The target was 2-hydroxychromene-2-carboxylate isomerase from Alphaproteobacteria.

Target sequence: MTDAAPLSLDLYWSFRSPYSYIAAQRLLELRERYAFTVDVRIVRPLAVRSPHFFEERDPRWIHYVLIDVAREAERLGLPISAPSPDPIVQDLATLKIAADQPRIAYLNRLGVLAAEAGDGLAYIAAASRRIWGGTSAGFNTPWTDDGALDDAARTAGLDADWLNAESDAQSDRIESQIIENEANQDAAGHWGVPLMVFEGEPFFGQDRVDALLWRMEQRGLQAL

Starting minibinder sequence: MYSFIEEFILSLIRQVLRKLTGDDDDVDEDEVEKKLKPFKNFFDDDDNEENEELLRALAALVAF

This is the structural model for those sequences.
């Protein structure tokens, strides 16, 4: 009998993606039942990286996404409401994306450092639930209020004050890491989030978690 | 009275309306209801330019 290294998964993930939010919840639940690890790779929202992508989409596709996101959250027992505020700065009348993106940059710095210093999956699952759960989860204040993400830091095993200060202090290095994550995502073969990459095989979308689990079982996934 | 899907869409509509007005005032619920109606009758209102602009703004809030 040969012991193998623990199974591991790269997760390319964005704070501004509702499907990423759902995937983080699903993967967190699975990690409680199966022996694998998740390496969180924060990337910028598609709206920031590729601002014209959504301008070119068929309205019927857009309508379907709104239904599907809500349906999947309901099916999985997850709260969901519009983030307040939006993690990105965008003029909703013109759809122009601002050059300066302080809110998503702030979230991304926290997520990258939490993935390095603590339990990255636990952090993004808790933080995205605060952001996307919103009023549906009983949160009646903006996620930008002081202390709103402290529980996410604690869940990741981190001191919230340290995480805030250190993520700011390391902002240039963290931005370089995000650019590298985006390049690695491209190399893995898919531009969208969430992207789960297992042994080089990409699984795009929260609706591919079952297929990912099936593949991990073929590679010796152990129940806990 | 709203389904789970409708509640989510309403939360997005309220967010868009707050941003377009720039006000801290409570969102006008009659205007919210008016904006929800095309989602219930989307295929009946295919040529409504106002519906497409709203859909693009909503998509911008949920981009992935």

All structures and binding effects described here were computed, and none was measured.

## Trial 1

Phe8Ala was predicted to be severely damaging. In the starting design, Phe8 on the binder's first helix lay against the target's Val69, Ala70, Ile80, Ser81 and Trp132. With alanine there, the binder could not be placed reliably. A methyl group probably left too much of this largely hydrophobic patch uncovered. The starting design remained the current lead.

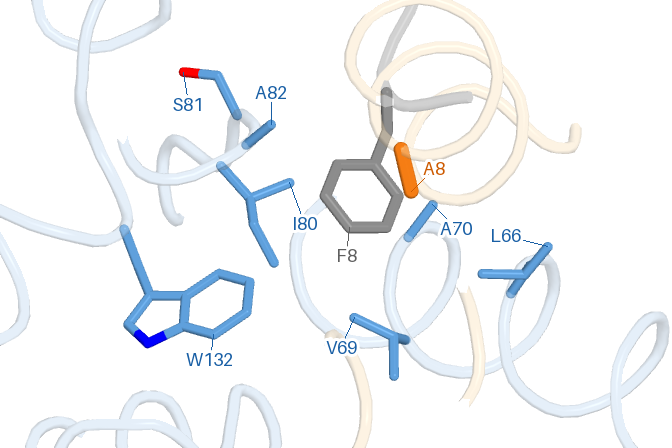
Phe8Ala overlaid on the earlier pose near target Val69, Ile80 and Trp132, with the old side chain gray, the new one orange and target residues blue. These views use one predicted model apiece and draw its polar contacts as dashes; only those that persist from model to model count as bonds in the text.

## Trial 2

Phe8Met also ranked far lower than the current lead and was dropped. Methionine offered a long, nonpolar side chain to the same patch, yet again no dependable binding arrangement emerged. Taken with the alanine result, this suggested that the site needed the breadth and rigidity of a ring, beyond hydrophobicity alone.

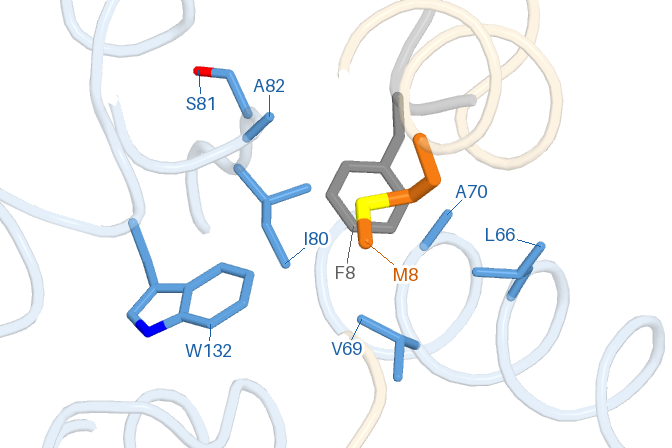
Phe8Met overlaid on the earlier pose near target Val69, Ala70, Ile80 and Trp132.

## Trial 3

Ile5Leu + Ala59Val + Ala63Met left predicted binding about level. Leu5 met the target's Ile67 and Ala70 as isoleucine had, and Val59 kept alanine's contact with target Ile62. In the binder's tail, Met63 retained target Phe54 and also reached Ala47, while binder Glu52 lost touch with target Pro59. The extra nonpolar bulk mostly met the same partners, which may explain the lack of gain. None of these replacements was kept.

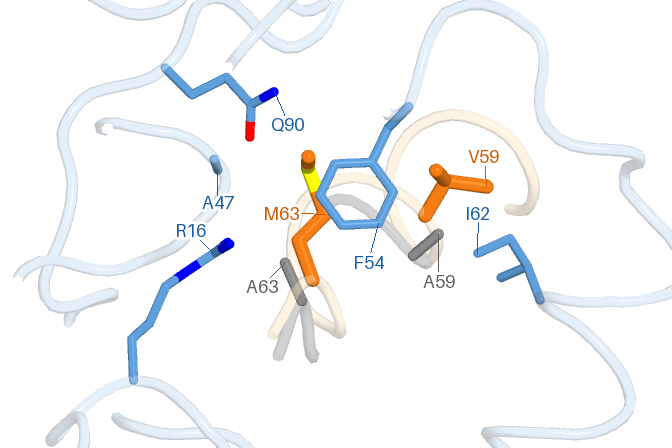
Ala63Met and Ala59Val with target Ala47, Phe54 and Ile62.

## Trial 4

Leu58Ile was predicted to be tolerated. Both side chains, projecting from the binder's third helix, rested on target Leu66. Moving the branch point preserved size and hydrophobicity and apparently mattered little to this contact. The current lead kept leucine.

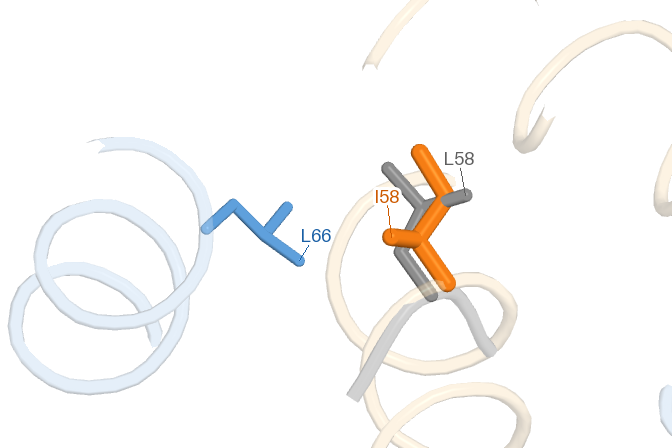
Leu58Ile beside target Leu66.

## Trial 5

Lys19Asn + Phe43Ser + Glu52Ala came out ahead in the prediction. Binder Lys19 had touched target Leu92 but placed its positive charge near target Arg103. The neutral Asn19 kept the Leu92 contact and added a hydrogen bond to that residue's backbone. Ser43 and Ala52 gave up their predecessors' contacts with target Arg60 and Pro59, respectively, while the backbone of binder Ala60 gained a hydrogen bond to target Gln90.

Exchanging a likely repulsion for a hydrogen bond was a plausible source of the gain, although no replacement was tested alone. All three entered the current lead.

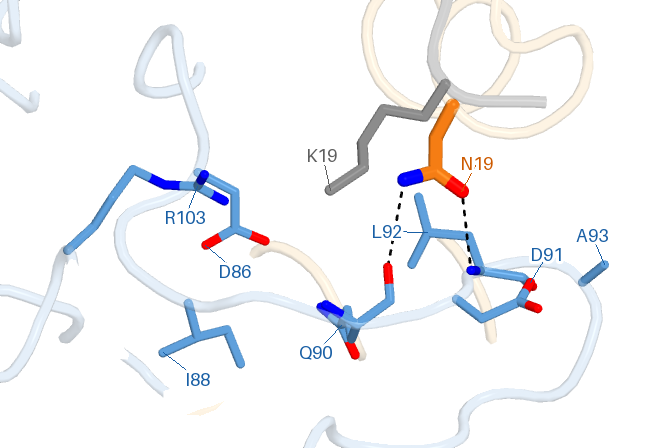
Lys19Asn with target Gln90, Leu92, Ala93 and Arg103.

## Trial 6

Phe4Leu + Val16Ile + Leu61Ala produced a much poorer predicted binder. In the current lead, Phe4 covered the target's Ala70, Ala73, Glu74 and Ile80, while Val16 and Leu61 both leaned on target Leu92 from different binder helices. The variant had no trustworthy pose, so its contacts could not be compared. Reshaping one partner of Leu92 while shortening another may have disrupted that region, but the cause stayed unresolved. The set was discarded.

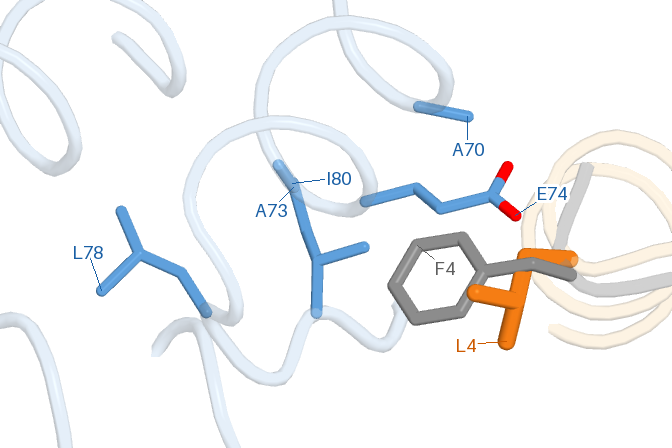
Phe4Leu with target Ala70, Ala73, Glu74 and Ile80.

## Trial 7

Ala63Leu was predicted to improve binding. Alanine in the binder's tail had touched target Phe54 and made a backbone hydrogen bond to target Arg16. Leucine instead reached the target's Trp61 and Val65. Elsewhere, binder Ile5 gained target Arg71 and binder Phe64 formed a backbone hydrogen bond with target Ala47, while binder Phe8 and Phe64 lost target Trp132 and Pro18, respectively.

The branched side chain seemed to suit this hydrophobic spot. Length alone was an unlikely explanation, since methionine, tried alongside other replacements, had pointed toward Ala47 and Phe54 without a net benefit. Leu63 joined the current lead.

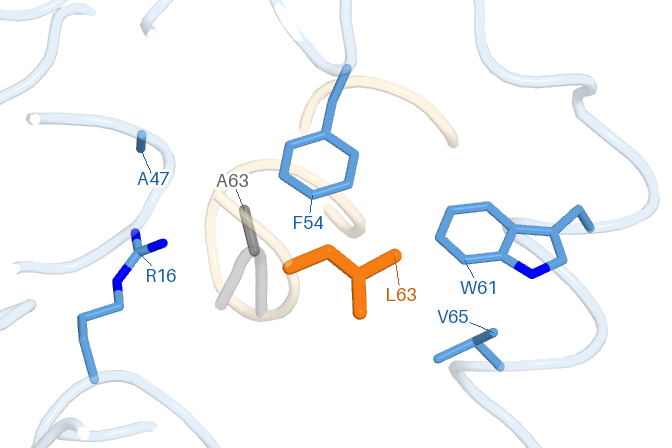
Ala63Leu among target Arg16, Phe54, Trp61 and Val65.

## Trial 8

Phe64Asn ranked higher than the current lead. The binder's terminal phenylalanine had rested on target Phe54, with a backbone hydrogen bond to target Ala47. Asparagine kept that bond, added another between its backbone and that of target Leu46, and hydrogen-bonded to target Ser14. It also fitted against the target's Arg16, Ser17, Pro45 and Val193, although binder Leu63 slipped away from target Val65.

A compact amide probably matched this partly polar cluster of loops better than a bulky ring, and allowed closer backbone pairing. Asn64 was carried forward.

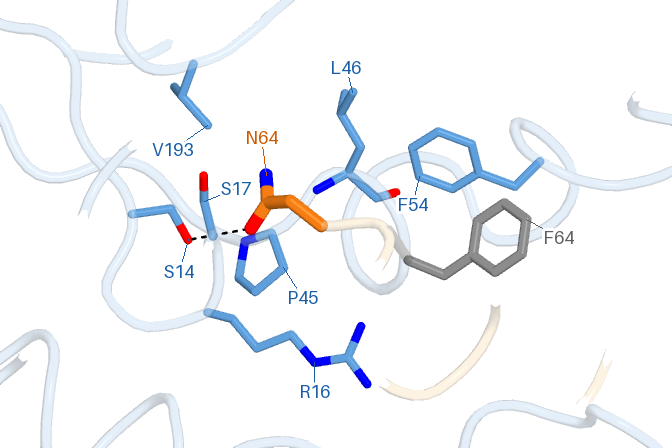
Phe64Asn among target Ser14, Arg16, Ser17, Pro45, Leu46 and Val193.

## Trial 9

Phe4Tyr + Leu20Ile + Leu58Thr was predicted to impair binding. Tyr4 hydrogen-bonded to the backbone of target Leu78 and kept Ala73 and Glu74, but left Ala70 and Ile80. Ile20 no longer held the target's Leu92 and Ala93, and the smaller, more polar Thr58 only grazed target Leu66.

Binder Leu63 regained target Val65, but binder Ile9 and Phe39 lost target Leu66 and Ile67, respectively, and Asn19 lost its bond to the target's Leu92 backbone. The new hydrogen bond apparently could not offset such widespread loosening, though no single replacement could be blamed. The current lead was unchanged.

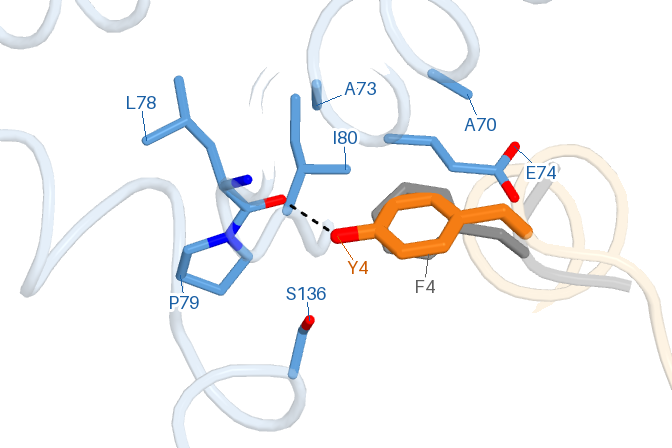
Phe4Tyr with target Ala73, Glu74, Leu78 and Ile80.

## Trial 10

Gln15Glu + Ala57Gln + Ala59Gly was predicted to be advantageous. Binder Gln15 had hydrogen-bonded to the backbone of target Pro83, whereas Glu15 lay against target Ala82 and Ser84 and hydrogen-bonded to the serine. Ala57 had only skimmed the target's Leu92 and Leu95, but the longer Gln57 reached the Leu92 backbone with a hydrogen bond. Gly59 gave up most of alanine's contact with target Ile62.

Binder Ala52 and Leu63 picked up target Pro59 and Val65, while binder Ile5, Ile9 and Leu55 lost target Ile67, Leu66 and Ile62, respectively. Better polar pairing along the target loop may have outweighed the lost packing, but the credit belonged to the set as a whole. All three passed into the current lead.

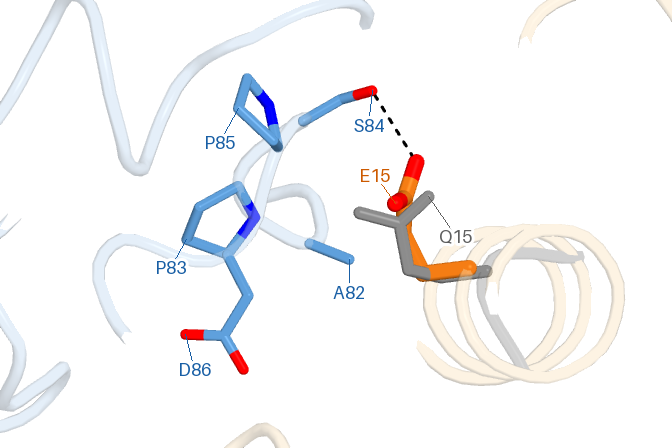
Gln15Glu beside target Ala82, Pro83 and Ser84.

## Trial 11

Phe4Ala + Ser11Thr + Phe42Tyr made no appreciable difference to predicted binding. Ala4 touched only target Glu74, abandoning Ala70, Ala73 and Ile80. Thr11 preserved serine's contact with target Ser81 and its hydrogen bond to the Ala82 backbone, and Tyr42 sat on the target's Pro59, Arg60 and His63 as phenylalanine had. Binder Ile5 and Asp44 gained target Ile67 and Arg60, respectively. Either these gains compensated or the ring at position 4 contributed little. The set was not adopted.

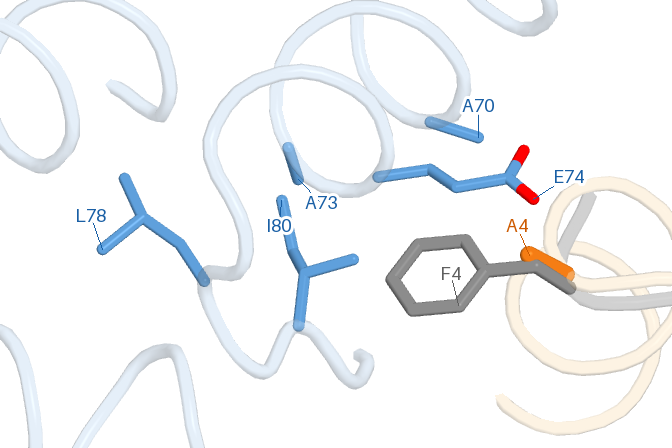
Phe4Ala with target Ala70, Ala73, Glu74 and Ile80.

## Trial 12

On its own, Ser11Thr was neutral in the prediction. Threonine kept the contact with target Ser81 and the hydrogen bond to the Ala82 backbone, and packed against Ala82 as well. The hydroxyl common to both residues probably did the useful work, with the extra methyl adding little. Serine stayed.

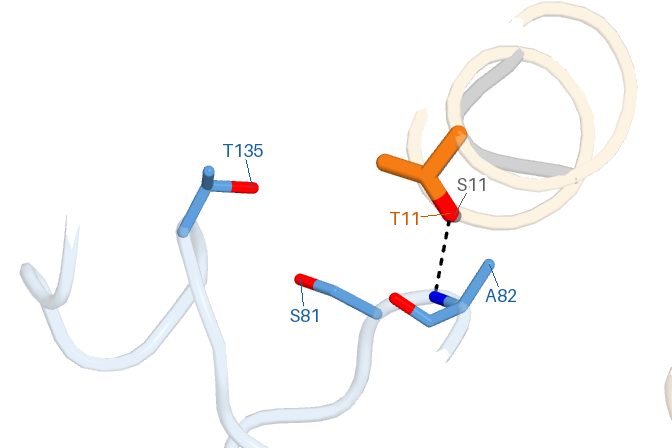
Ser11Thr beside target Ser81 and Ala82.

## Trial 13

Phe39Gly + Gly59Gln + Ala60His came out behind in the prediction. Phe39, on the binder's second helix, had covered the target's His63, Leu66 and Ile67 and made a backbone hydrogen bond to His63. Glycine retained none of this, and nearby binder Phe42 lost target Pro59 and Arg60, while binder Ala52 also left Pro59.

The other replacements added contacts. Gln59 met target Ile62 and hydrogen-bonded to the target's Phe54 backbone. His60 kept alanine's backbone bonds to target Arg16 and Gln90, bonded further to Gln90, and packed among Phe54, Gln90, Leu92 and Leu95. Binder Arg18 also bonded to target Ser84, and binder Leu55 and Val62 reached target Ile62. Losing the Phe39 ring may have cost more than all this returned, although crowding by the larger residues could not be excluded. Nothing was retained.

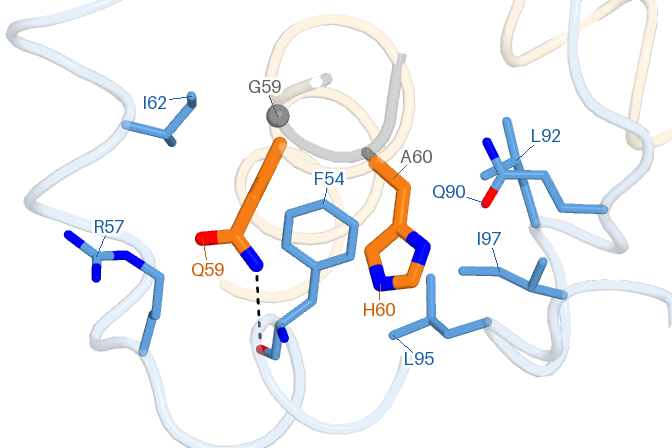
Ala60His and Gly59Gln with target Phe54, Ile62, Gln90, Leu92 and Leu95.

## Trial 14

Met1Ser ranked alongside the current lead. Neither residue at the binder's amino terminus made lasting contact with the target, consistent with the absence of an effect. Methionine was left in place.

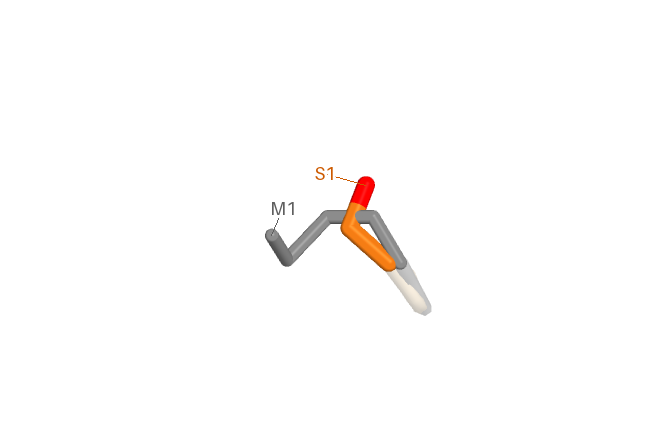
Met1Ser, with no target residue near enough to be drawn.

## Trial 15

Glu53Thr was predicted to be tolerated. Glutamate on the binder's third helix had merely brushed the target's Leu92 and Ala93, and the shorter threonine had no consistent partner. Binder Ala52 also lost target Pro59. These peripheral contacts seemed dispensable, and the replacement was not kept.

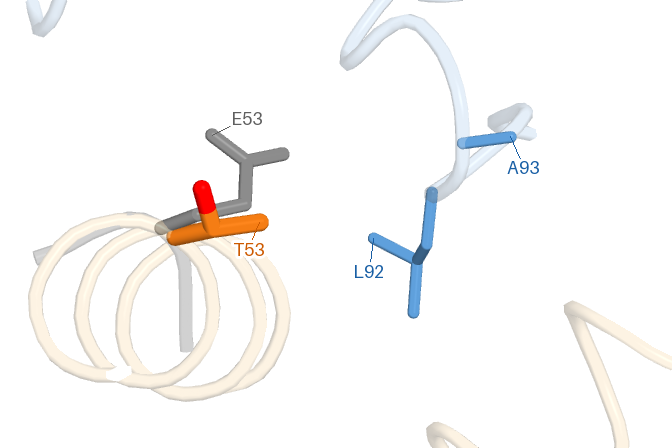
Glu53Thr near target Leu92 and Ala93.

## Trial 16

Leu12Pro + Arg18Gln + Leu61Ile ranked far lower, and the prediction could not settle on a credible complex. In the current lead, Leu12 contacted target Ala82, Arg18 lay at the edge of target Ser84, and Leu61 packed against target Asp86 and Leu92. Proline lacks a backbone hydrogen-bond donor and could have distorted the first helix, which carried Phe8. However, this was also the second severe predicted loss involving position 61, and neither cause was isolated. The set was dropped.

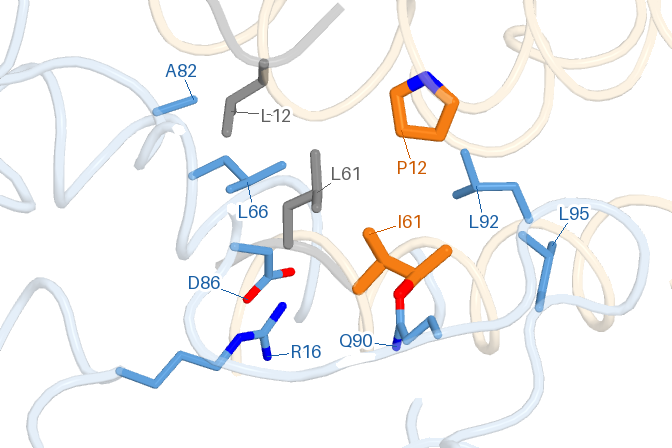
Leu61Ile and Leu12Pro with target Ala82, Asp86 and Leu92.

## Trial 17

Phe4Ala alone left predicted binding essentially unchanged. Alanine again kept only target Glu74 from a patch that had included Ala70, Ala73 and Ile80. The ring therefore appeared dispensable despite its broad contact, in sharp contrast to Phe8 one helical turn away. The contacts did not explain that difference. The current lead retained Phe4.

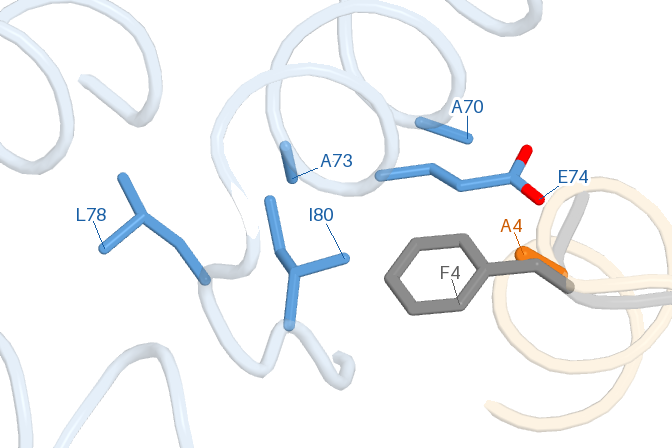
Phe4Ala with target Ala70, Ala73, Glu74 and Ile80.

## Trial 18

By itself, Phe42Tyr was neither a better nor a poorer predicted binder. Both rings, set in a binder loop, rested on the target's Pro59, Arg60 and His63. The added hydroxyl found no new partner, suggesting that the shared aromatic surface provided the contact. Phenylalanine was kept.

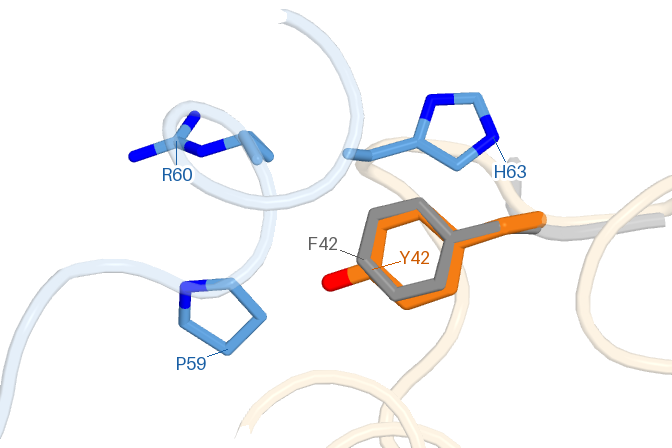
Phe42Tyr against target Pro59, Arg60 and His63.

## The final design and the target's preferences

The best design was the one reached in trial 10, carrying Gln15Glu + Lys19Asn + Phe43Ser + Glu52Ala + Ala57Gln + Ala59Gly + Ala63Leu + Phe64Asn. It ranked far higher than the start, with a confidently predicted interface.

Final sequence: MYSFIEEFILSLIREVLRNLTGDDDDVDEDEVEKKLKPFKNFSDDDDNEENAELLRQLGALVLN

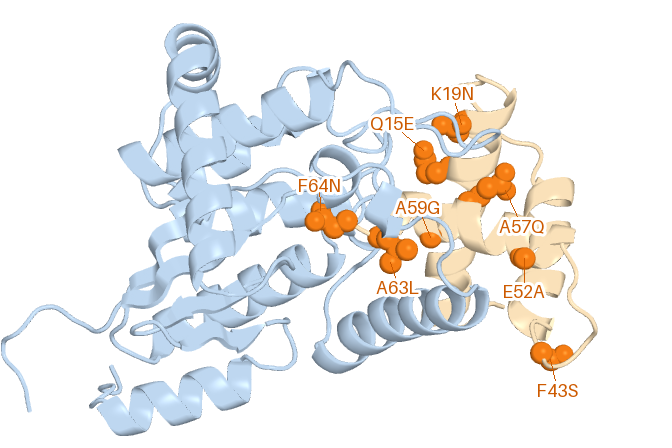
The whole final complex, with the target pale blue, the binder pale orange and side chains that differ from the start as orange spheres.

The predictions favored hydrophobic cover along the target helix running from Pro59 to Ala70. The clearest requirement was phenylalanine at binder position 8, against target Val69, Ala70 and Ile80. Binder Phe39 over target His63, Leu66 and Ile67 also appeared worth preserving, though it was never replaced alone. Position 42 accepted either phenylalanine or tyrosine, and position 58 either leucine or isoleucine.

The individually demonstrated gains in predicted binding came from the binder's tail: leucine at 63 near target Trp61 and Val65, and asparagine at 64, hydrogen-bonding to target Ser14 and the backbone of Leu46 and Ala47. Along the target loop from Ser81 to Ala93, the predictions favored hydrogen-bonding side chains, namely binder Glu15, Asn19 and Gln57, each supported only in combination, with serine or threonine at 11. Binder Val16, Leu20 and Leu61 supplied nonpolar packing around target Leu92. Positions 1 and 53 appeared permissive, and position 4 could shrink to alanine.

The predictions argued most firmly against replacing the Phe8 ring with alanine or methionine. Combined replacements also gave reason to avoid positive charge near target Arg103, proline within the first helix, glycine at 39, and disturbance of the nonpolar side chains around target Leu66 and Leu92.